# Shaping an antibody against a glycine cleavage H protein

The target is the glycine cleavage system H protein from Anaeromyxobacter dehalogenans: MEIPEDLRYTREHEWARRKGSAIVVGITDFAQQQLGDVVYVELPDVGDPVKKGESFGVVESTKAVSELFAPISGKVIEVNDPLSDAPETINEDPYEEGWMITIEPSDPKDLEALMDAAAYKAFVEEQE

The starting binder is an antibody Fv: VH: EVTLKESGPALVKPTQTLTLTCTFSGFSESLNQIIVGWIRQPPGKALEWLANIFNEGLKRYNPSLKNRLTISKDTSKNQVVLTMTNMDPVDTATYYCARVFAGNFTVWGQGTMVTVSS VL: DIQMTQSPSSLSASVGDRVTITCLASEDINNRLAWYQQKPGKAPKLLIYAADTLQSGVPSRFSGSGSGTDYTLTISSLQPEDFATYYCQQAKKHPLTFGGGTKVEIK

Structure prediction before any mutation:
Amino acid sequence: MEIPEDLRYTREHEWARRKGSAIVVGITDFAQQQLGDVVYVELPDVGDPVKKGESFGVVESTKAVSELFAPISGKVIEVNDPLSDAPETINEDPYEEGWMITIEPSDPKDLEALMDAAAYKAFVEEQE
Amino acid sequence: EVTLKESGPALVKPTQTLTLTCTFSGFSESLNQIIVGWIRQPPGKALEWLANIFNEGLKRYNPSLKNRLTISKDTSKNQVVLTMTNMDPVDTATYYCARVFAGNFTVWGQGTMVTVSS
Amino acid sequence: DIQMTQSPSSLSASVGDRVTITCLASEDINNRLAWYQQKPGKAPKLLIYAADTLQSGVPSRFSGSGSGTDYTLTISSLQPEDFATYYCQQAKKHPLTFGGGTKVEIK
């Protein structure tokens, strides 16, 4: 199970990566392992607002349906459209090619409230 | 195996609100783990998708009817409820609920005919 | 919205005939295409999903093919119980949309 040191994490197993003034979002390696084979993803449109802790989309796997929760509030400025054609990319490369949306944050400080890698690792191990 | 069954009034007057209930039963699946959708079909015409629900945070509506539709799920009663306001004779149709997976309607109820007339 | 155009709108064929029905999407739907059979007075029944995958319990004379915007349902040897209306439906994005239907009449 991989937990990159440079990311921030939610309790719902989303990751957030700083990219300039924007935030890139996806799901963790742990989350994709728990989901199993992803067969469908629904993501928002560019320009859509997102609110911290509210759903921005859905992932359907052979085992489960799971909501995707926004780690911070803001506006969607980029969507990984290729995922709709190849949702298994989320399983294969969750931290790079498996990115989902890019958010222009309403408050850049909101990222600092998320768990760092050490806290997330402790959180995941406690769930075991 | 899931089974879905629609219930509601057969006749509704113009401007009234239609309330339809989809009752779910299944062997090994829980209503809180599936997506349920509603589809309608006017007599002799094509199918039209209305709404899907997974939970209160994840609903989708046909944008042409968005202001008229409300969908909710009551897992304690194994029910999904669709409400459609301001009914008009053009809304006369058979209404179906269905299990949804990856956007496919995998299991359908038998449908309930709703006539909108004075 | 993704528009789904079915053709023909109706057809007549004899038992044993090979029947093809086409469905055109207004944009690429990446094989997110389902086919349904609806007999008079009955609810639709899923036949094929993901363009070419047979739903469990569906006879092997039904097959789906196509990609991108162009999809086809084929019945290799038409049977009397195949008298029905057939619908395609895209599952790529909301709103989920159906084709106008193809009525298949036996003889």

Heavy and light chain residues carry the prefixes H: and L:, and target residues have none. Numbering runs sequentially along each chain. Every structure and binding effect here comes from computation rather than experiment.

The site lies mostly on strands, where V39, Y40, V58 and V65 offer hydrophobic surface among the acidic E42, E60 and E67. The heavy chain covers most of this face, while the light chain reaches a helical patch at S84 and D85. Each variant is built on the best design so far, the working design, and compared with it.

## 1. What does lysine do at L:30?

L:N30K is expected to be a weaker binder, so the start remains the working design. In CDR-L1, the asparagine rests against D85 and hydrogen-bonds to its backbone. Lysine might seem a natural partner for an acid, but the variant cannot be placed reliably, leaving the cause open.

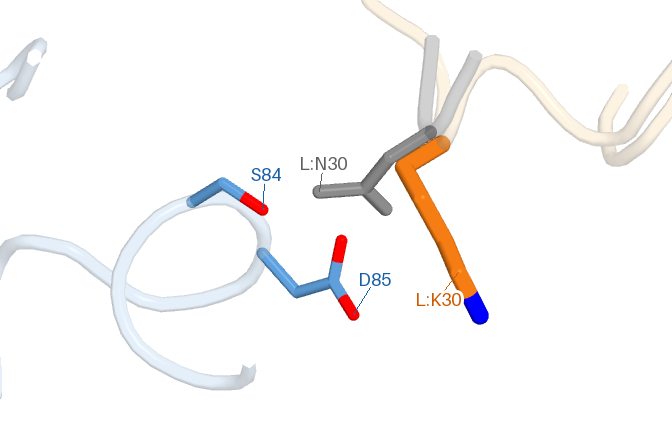
L:N30K near S84 and D85, with the old side chain gray, the new one orange and target residues blue. Dashes in these pictures mark polar contacts in a single prediction; a bond that most other predictions lack is treated as absent in the text.

## 2. How does threonine compare with asparagine at H:55?

H:N55T is predicted to bind far more tightly and becomes the working design. This CDR-H2 asparagine hydrogen-bonds to E67; threonine holds E67 through the backbone and leans against V65. Nearby, H:F54 moves from V65 to V58 and E67. A compact side chain with both a methyl and a hydroxyl may suit this boundary between greasy and charged surface.

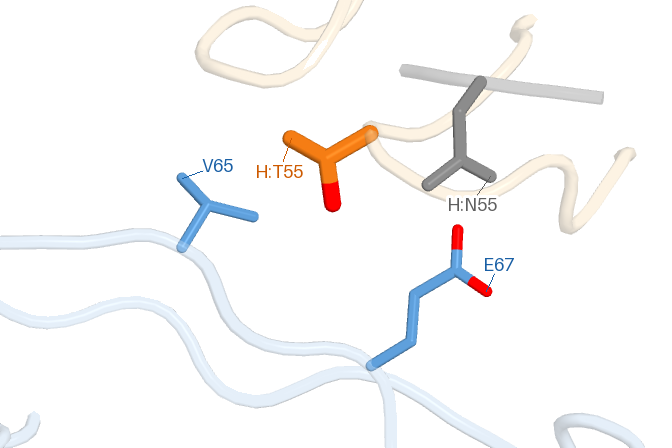
H:N55T with target residues V65 and E67.

## 3. What happens when H:57 becomes arginine?

H:G57R comes out behind in the prediction and is dropped. Glycine's backbone hydrogen bond to E67 gives way to a salt bridge, plus contact with E54. Elsewhere in CDR-H2, however, H:T55 leaves V65 and H:E56 loses its backbone bond to E67. In this setting, the rearrangement may cost more than the charge pair returns.

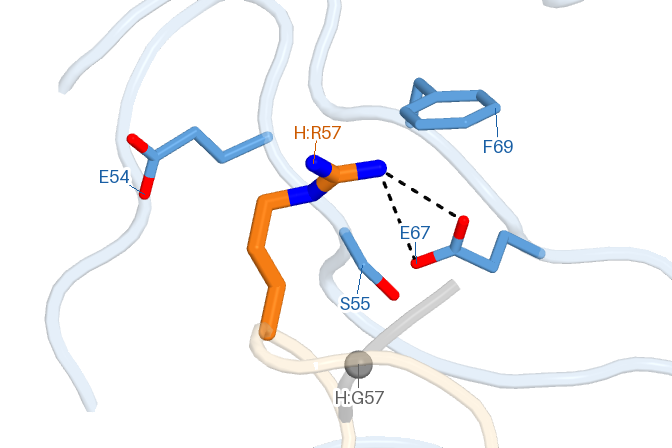
H:G57R with E54, S55, E67 and F69, the old binder overlaid on the new pose.

## 4. What about methionine at H:56?

H:E56M is predicted to be damaging, so glutamate stays. Methionine removes a negative charge close to E67 and keeps the backbone bond to it, but gives up contact with F69, while H:F101 loses E60. The lost packing may outweigh any relief from repulsion.

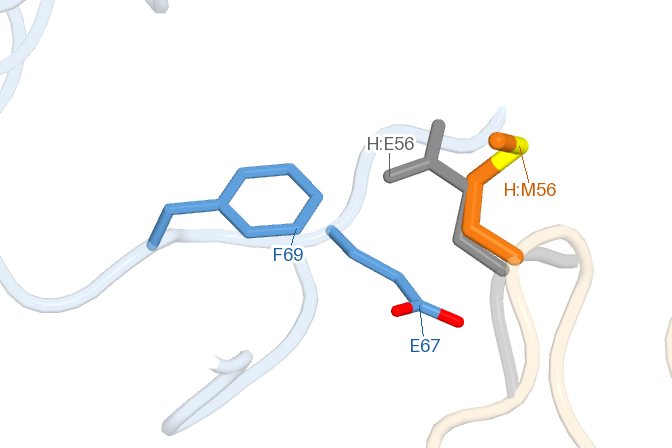
H:E56M beside E67 and F69.

## 5. How do H:S28F/G57R/G103L and L:R32K fare together?

The modelled interface deteriorates, and the set is discarded. H:R57 forms a salt bridge with E67, and H:L103 in CDR-H3 covers Y40, which glycine only grazes. But L:K32 loses arginine's hydrogen bonds to the V39 and S84 backbones, and H:28 makes no lasting contact either way. No single substitution can be blamed.

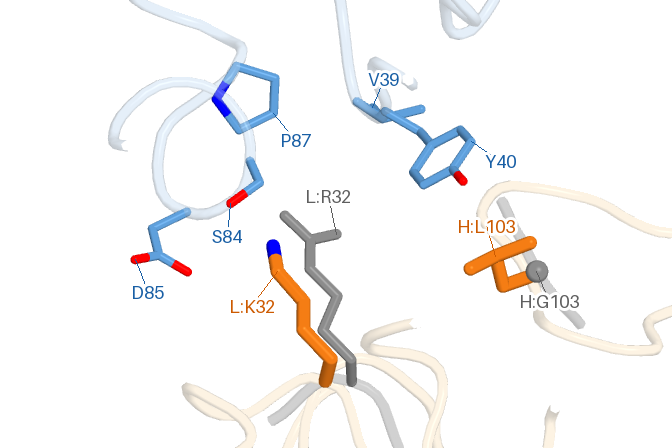
L:R32K and H:G103L with V39, Y40, S84, D85 and P87.

## 6. What comes of H:T55N/A102Q with L:R32K/D52S?

This variant is predicted to bind far more weakly and is set aside. It has no dependable pose to interpret. Undoing the favorable threonine is one plausible cost; another is enlarging H:A102, which sits against Y40 with its backbone bonded to E60. L:D52, in CDR-L2, has no stable contact to lose.

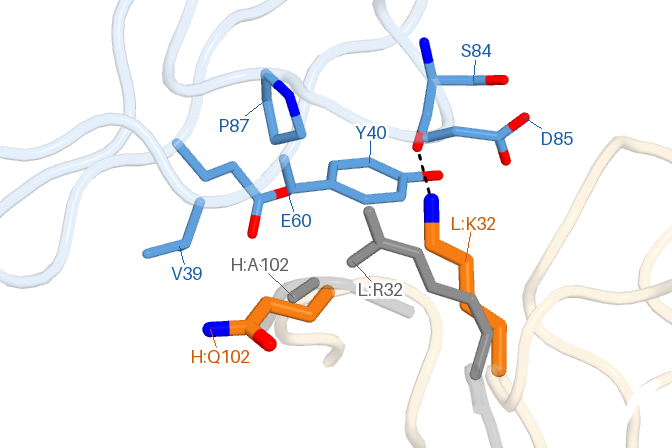
L:R32K and H:A102Q with V39, Y40, E60, S84, D85 and P87.

## 7. What does H:G57R/R60K/G103L do alongside L:N31D?

The combination comes out slightly ahead in the prediction and becomes the working design. H:R57 pairs with E67, H:K60 keeps arginine's salt bridge to E42 while adding packing, and H:L103 lies against Y40. L:31 remains without a steady partner. H:T55 also gains a hydrogen bond to E67, and H:Q33 one to the V65 backbone.

Since H:G57R alone is unfavorable, its effect may depend on its neighbors, but the credit cannot be divided among these substitutions.

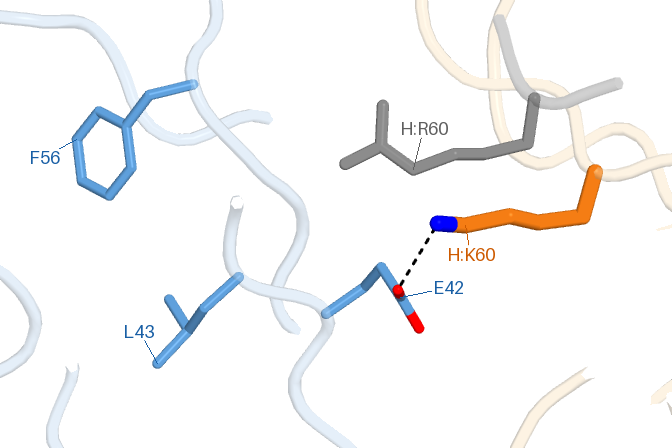
H:R60K with target residues E42, L43 and F56.

## 8. Does a negative charge matter at H:33?

H:Q33E is predicted to be tolerated, with no gain, so glutamine stays. This CDR-H1 residue loses its hydrogen bond to the V65 backbone and now only brushes that valine. The bond apparently contributes little by itself.

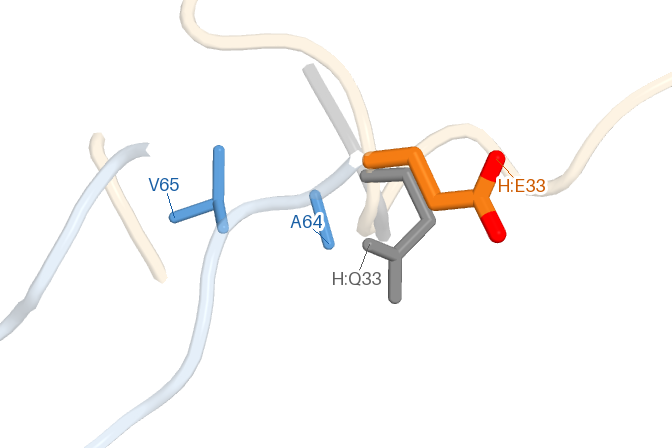
H:Q33E next to A64 and V65.

## 9. What does tryptophan change at H:58?

H:L58W leaves predicted binding about the same and is not kept. Both side chains lie against E42 and V58. H:F54 trades Y40 for V65, S66 and E67, while H:I35 loses E60, suggesting that the larger ring redistributes contacts without a net benefit.

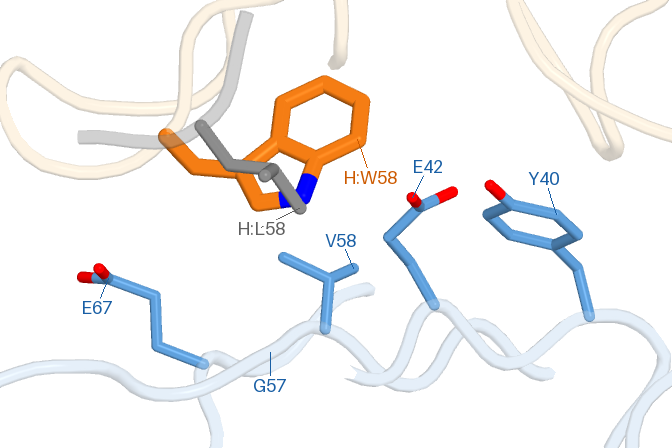
H:L58W among Y40, E42, G57, V58 and E67.

## 10. How does glutamine fare at H:101?

H:F101Q comes out about level in the prediction, and phenylalanine is retained. The CDR-H3 ring touches V39, E60 and T62, whereas glutamine scarcely reaches E60. The contacts do not explain why losing that packing costs so little.

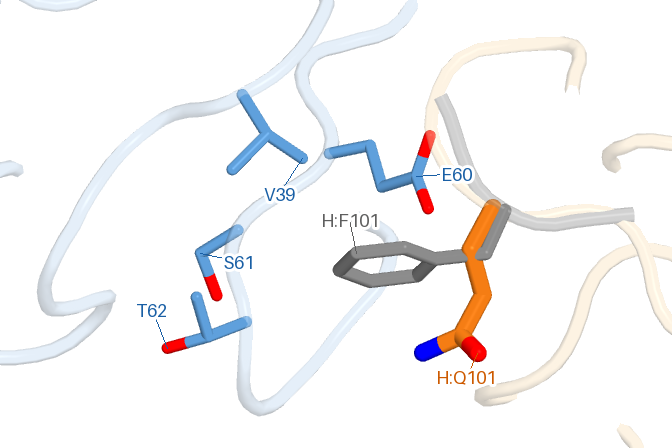
H:F101Q with V39, E60, S61 and T62.

## 11. What does lysine alone do at L:32?

L:R32K is predicted to be slightly advantageous and joins the working design. Arginine hydrogen-bonds to the backbones of S84 and D85; lysine keeps only the D85 bond, along with the packing there. No new contact accounts for the gain. Its presence in variants 5 and 6 shows that an unfavorable combination need not rule out each of its members.

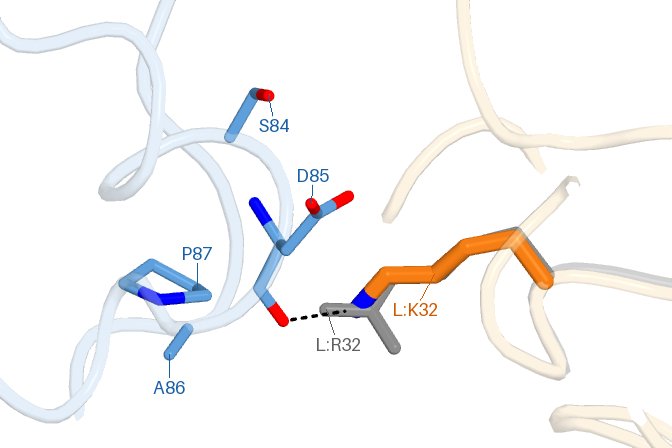
L:R32K beside S84, D85, A86 and P87.

## 12. What if L:94 becomes arginine?

With L:H94R, expected binding hardly changes, so histidine stays. From CDR-L3, histidine only skims Y40 and E42, while arginine makes a salt bridge to E42. That acid already pairs with H:K60, and H:Q33 and H:I35 both lose V65, which may offset any benefit.

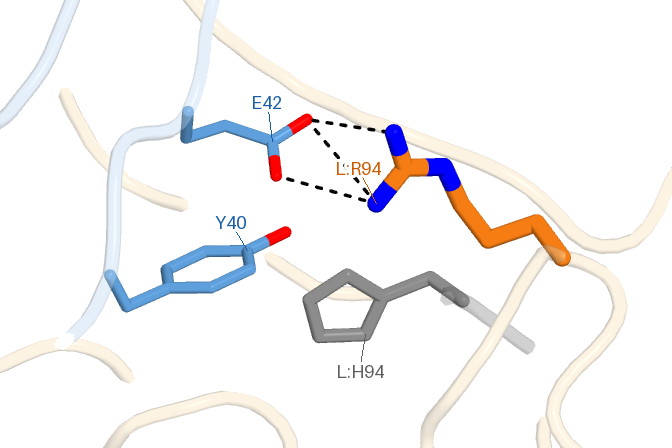
L:H94R with Y40 and E42.

## 13. What is the effect of H:T55P/R57G/K60R/L103G?

The modelled interface deteriorates sharply, and the working design stands. Proline loses threonine's hydrogen bond to E67, H:G57 replaces a salt bridge with a backbone bond, and H:G103 all but lets go of Y40. H:R60 still pairs with E42, but the pose shifts. Loosening the hold on E67 and Y40 together is a plausible cause.

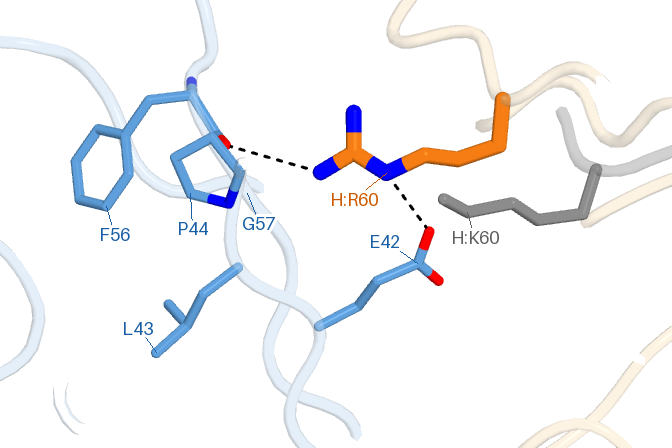
H:K60R with E42, L43, P44, F56 and G57.

## 14. Lysine or arginine at L:92?

L:K92R is predicted to bind about as tightly, so lysine remains. Either CDR-L3 residue forms a salt bridge with D85. Arginine adds packing there, but L:K32 loses its bond to the D85 backbone. The shared positive charge may matter more than the shape.

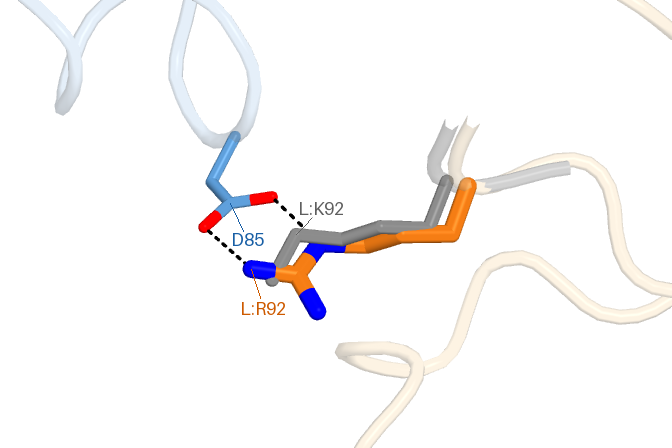
L:K92R and target residue D85.

## 15. How does arginine fare at H:55?

H:T55R is expected to be a much weaker binder and is rejected. It exchanges threonine's hydrogen bond to E67 for a salt bridge, yet H:Q33 loses A64 and V65, and H:I35 also leaves V65. The long side chain may reach its partner only by displacing CDR-H1, and the working design already supplies that acid with H:R57.

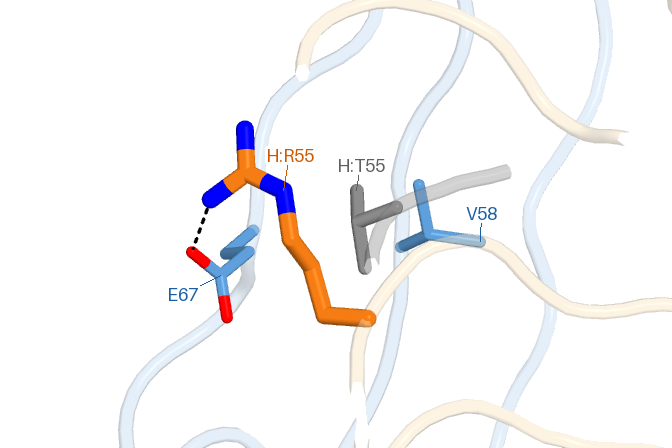
H:T55R near V58 and E67.

## 16. What follows from H:Q33E/T55S/R57H/L103G?

This set falls far behind in the prediction and is not adopted. Serine makes only glancing contact with E67, histidine turns to E54, and glycine gives up the packing on Y40. H:E33 retreats from A64 and V65, though that substitution alone is tolerated in variant 8. As in variant 13, the combined losses at E67 and Y40 may be responsible.

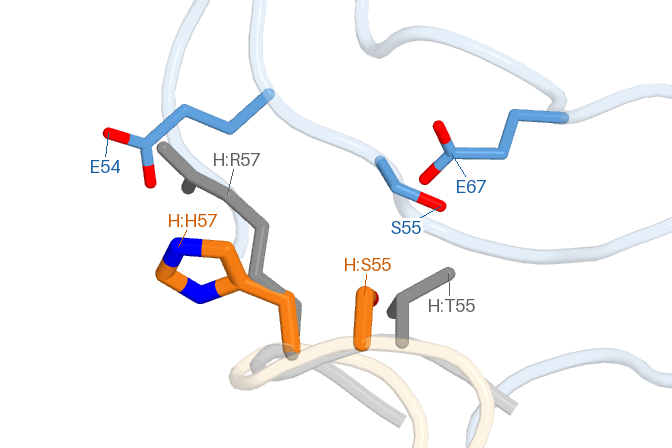
H:R57H and H:T55S with target E54, S55 and E67, the old binder overlaid on the new pose.

## 17. Does a hydroxyl matter at H:101?

H:F101Y is predicted to be neutral, and phenylalanine stays. Tyrosine keeps contact with V39 but loses E60 and T62. Together with the glutamine result, this suggests a permissive position.

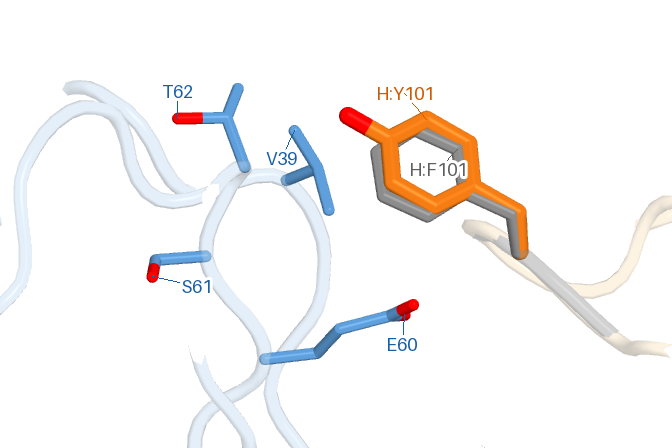
H:F101Y beside V39, E60, S61 and T62.

## 18. What happens with H:Q33Y/K60Y/L103K and L:N30R?

The variant is predicted to bind much more weakly and is discarded. It removes the positive charge facing E42, puts a charge where leucine meets Y40, and enlarges the residues beside V65 and D85. Any of these could hurt, but its placement is too uncertain to say which.

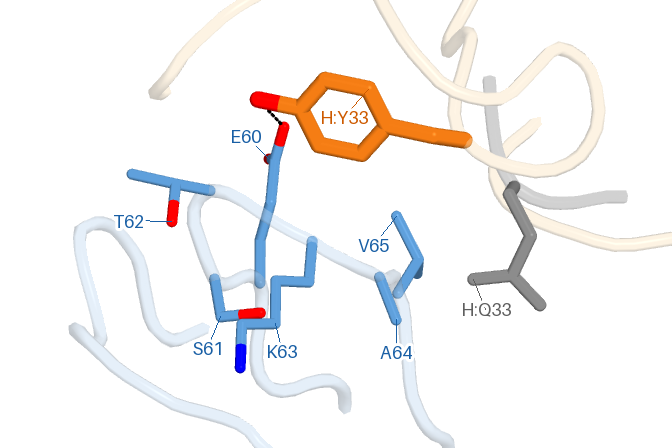
H:Q33Y with E60, S61, T62, K63, A64 and V65.

## Which design comes out on top?

The best design is variant 11, carrying H:N55T/G57R/R60K/G103L and L:N31D/R32K: VH: EVTLKESGPALVKPTQTLTLTCTFSGFSESLNQIIVGWIRQPPGKALEWLANIFTERLKKYNPSLKNRLTISKDTSKNQVVLTMTNMDPVDTATYYCARVFALNFTVWGQGTMVTVSS VL: DIQMTQSPSSLSASVGDRVTITCLASEDINDKLAWYQQKPGKAPKLLIYAADTLQSGVPSRFSGSGSGTDYTLTISSLQPEDFATYYCQQAKKHPLTFGGGTKVEIK

It is expected to be a far stronger binder than the start, and its interface is modelled with confidence. H:N55T provides the large step, with slight gains from variants 7 and 11.

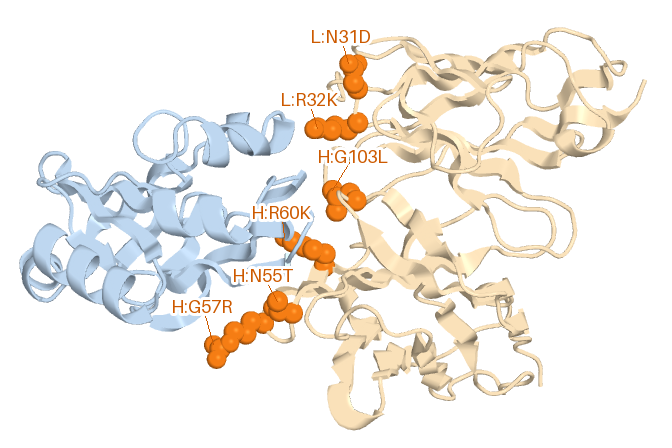
The whole final complex, with the target pale blue, the binder pale orange and side chains that differ from the start as orange spheres.

## What does this target want from a binder?

The predictions favor a compact residue at H:55, beside E67. Threonine does far better than asparagine or arginine, and the combinations containing proline or serine fare poorly.

They also favor a positive partner for each of the acids E67, E42 and D85, supplied by H:R57, H:K60 and L:K92. Arginine at H:57 is supported only in combination, while L:92 accepts lysine or arginine. Around D85, asparagine is preferred to lysine at L:30, and lysine has a slight edge over arginine at L:32.

Between the charges, the favored design lays hydrophobic side chains across the strands: H:F54 and H:L103 on Y40, H:L58 on V58 and H:I35 on V65. The small H:A102 meets V39 and bonds to E60 through its backbone. There is room for variation at H:101, for tryptophan at H:58 and for glutamate at H:33.

The predictions argue against bulk at H:55, methionine in place of H:E56, and giving up the E67 and Y40 contacts together. On this acidic surface, an extra salt bridge is no guarantee of tighter modelled binding, especially when it comes at the expense of the packing around it.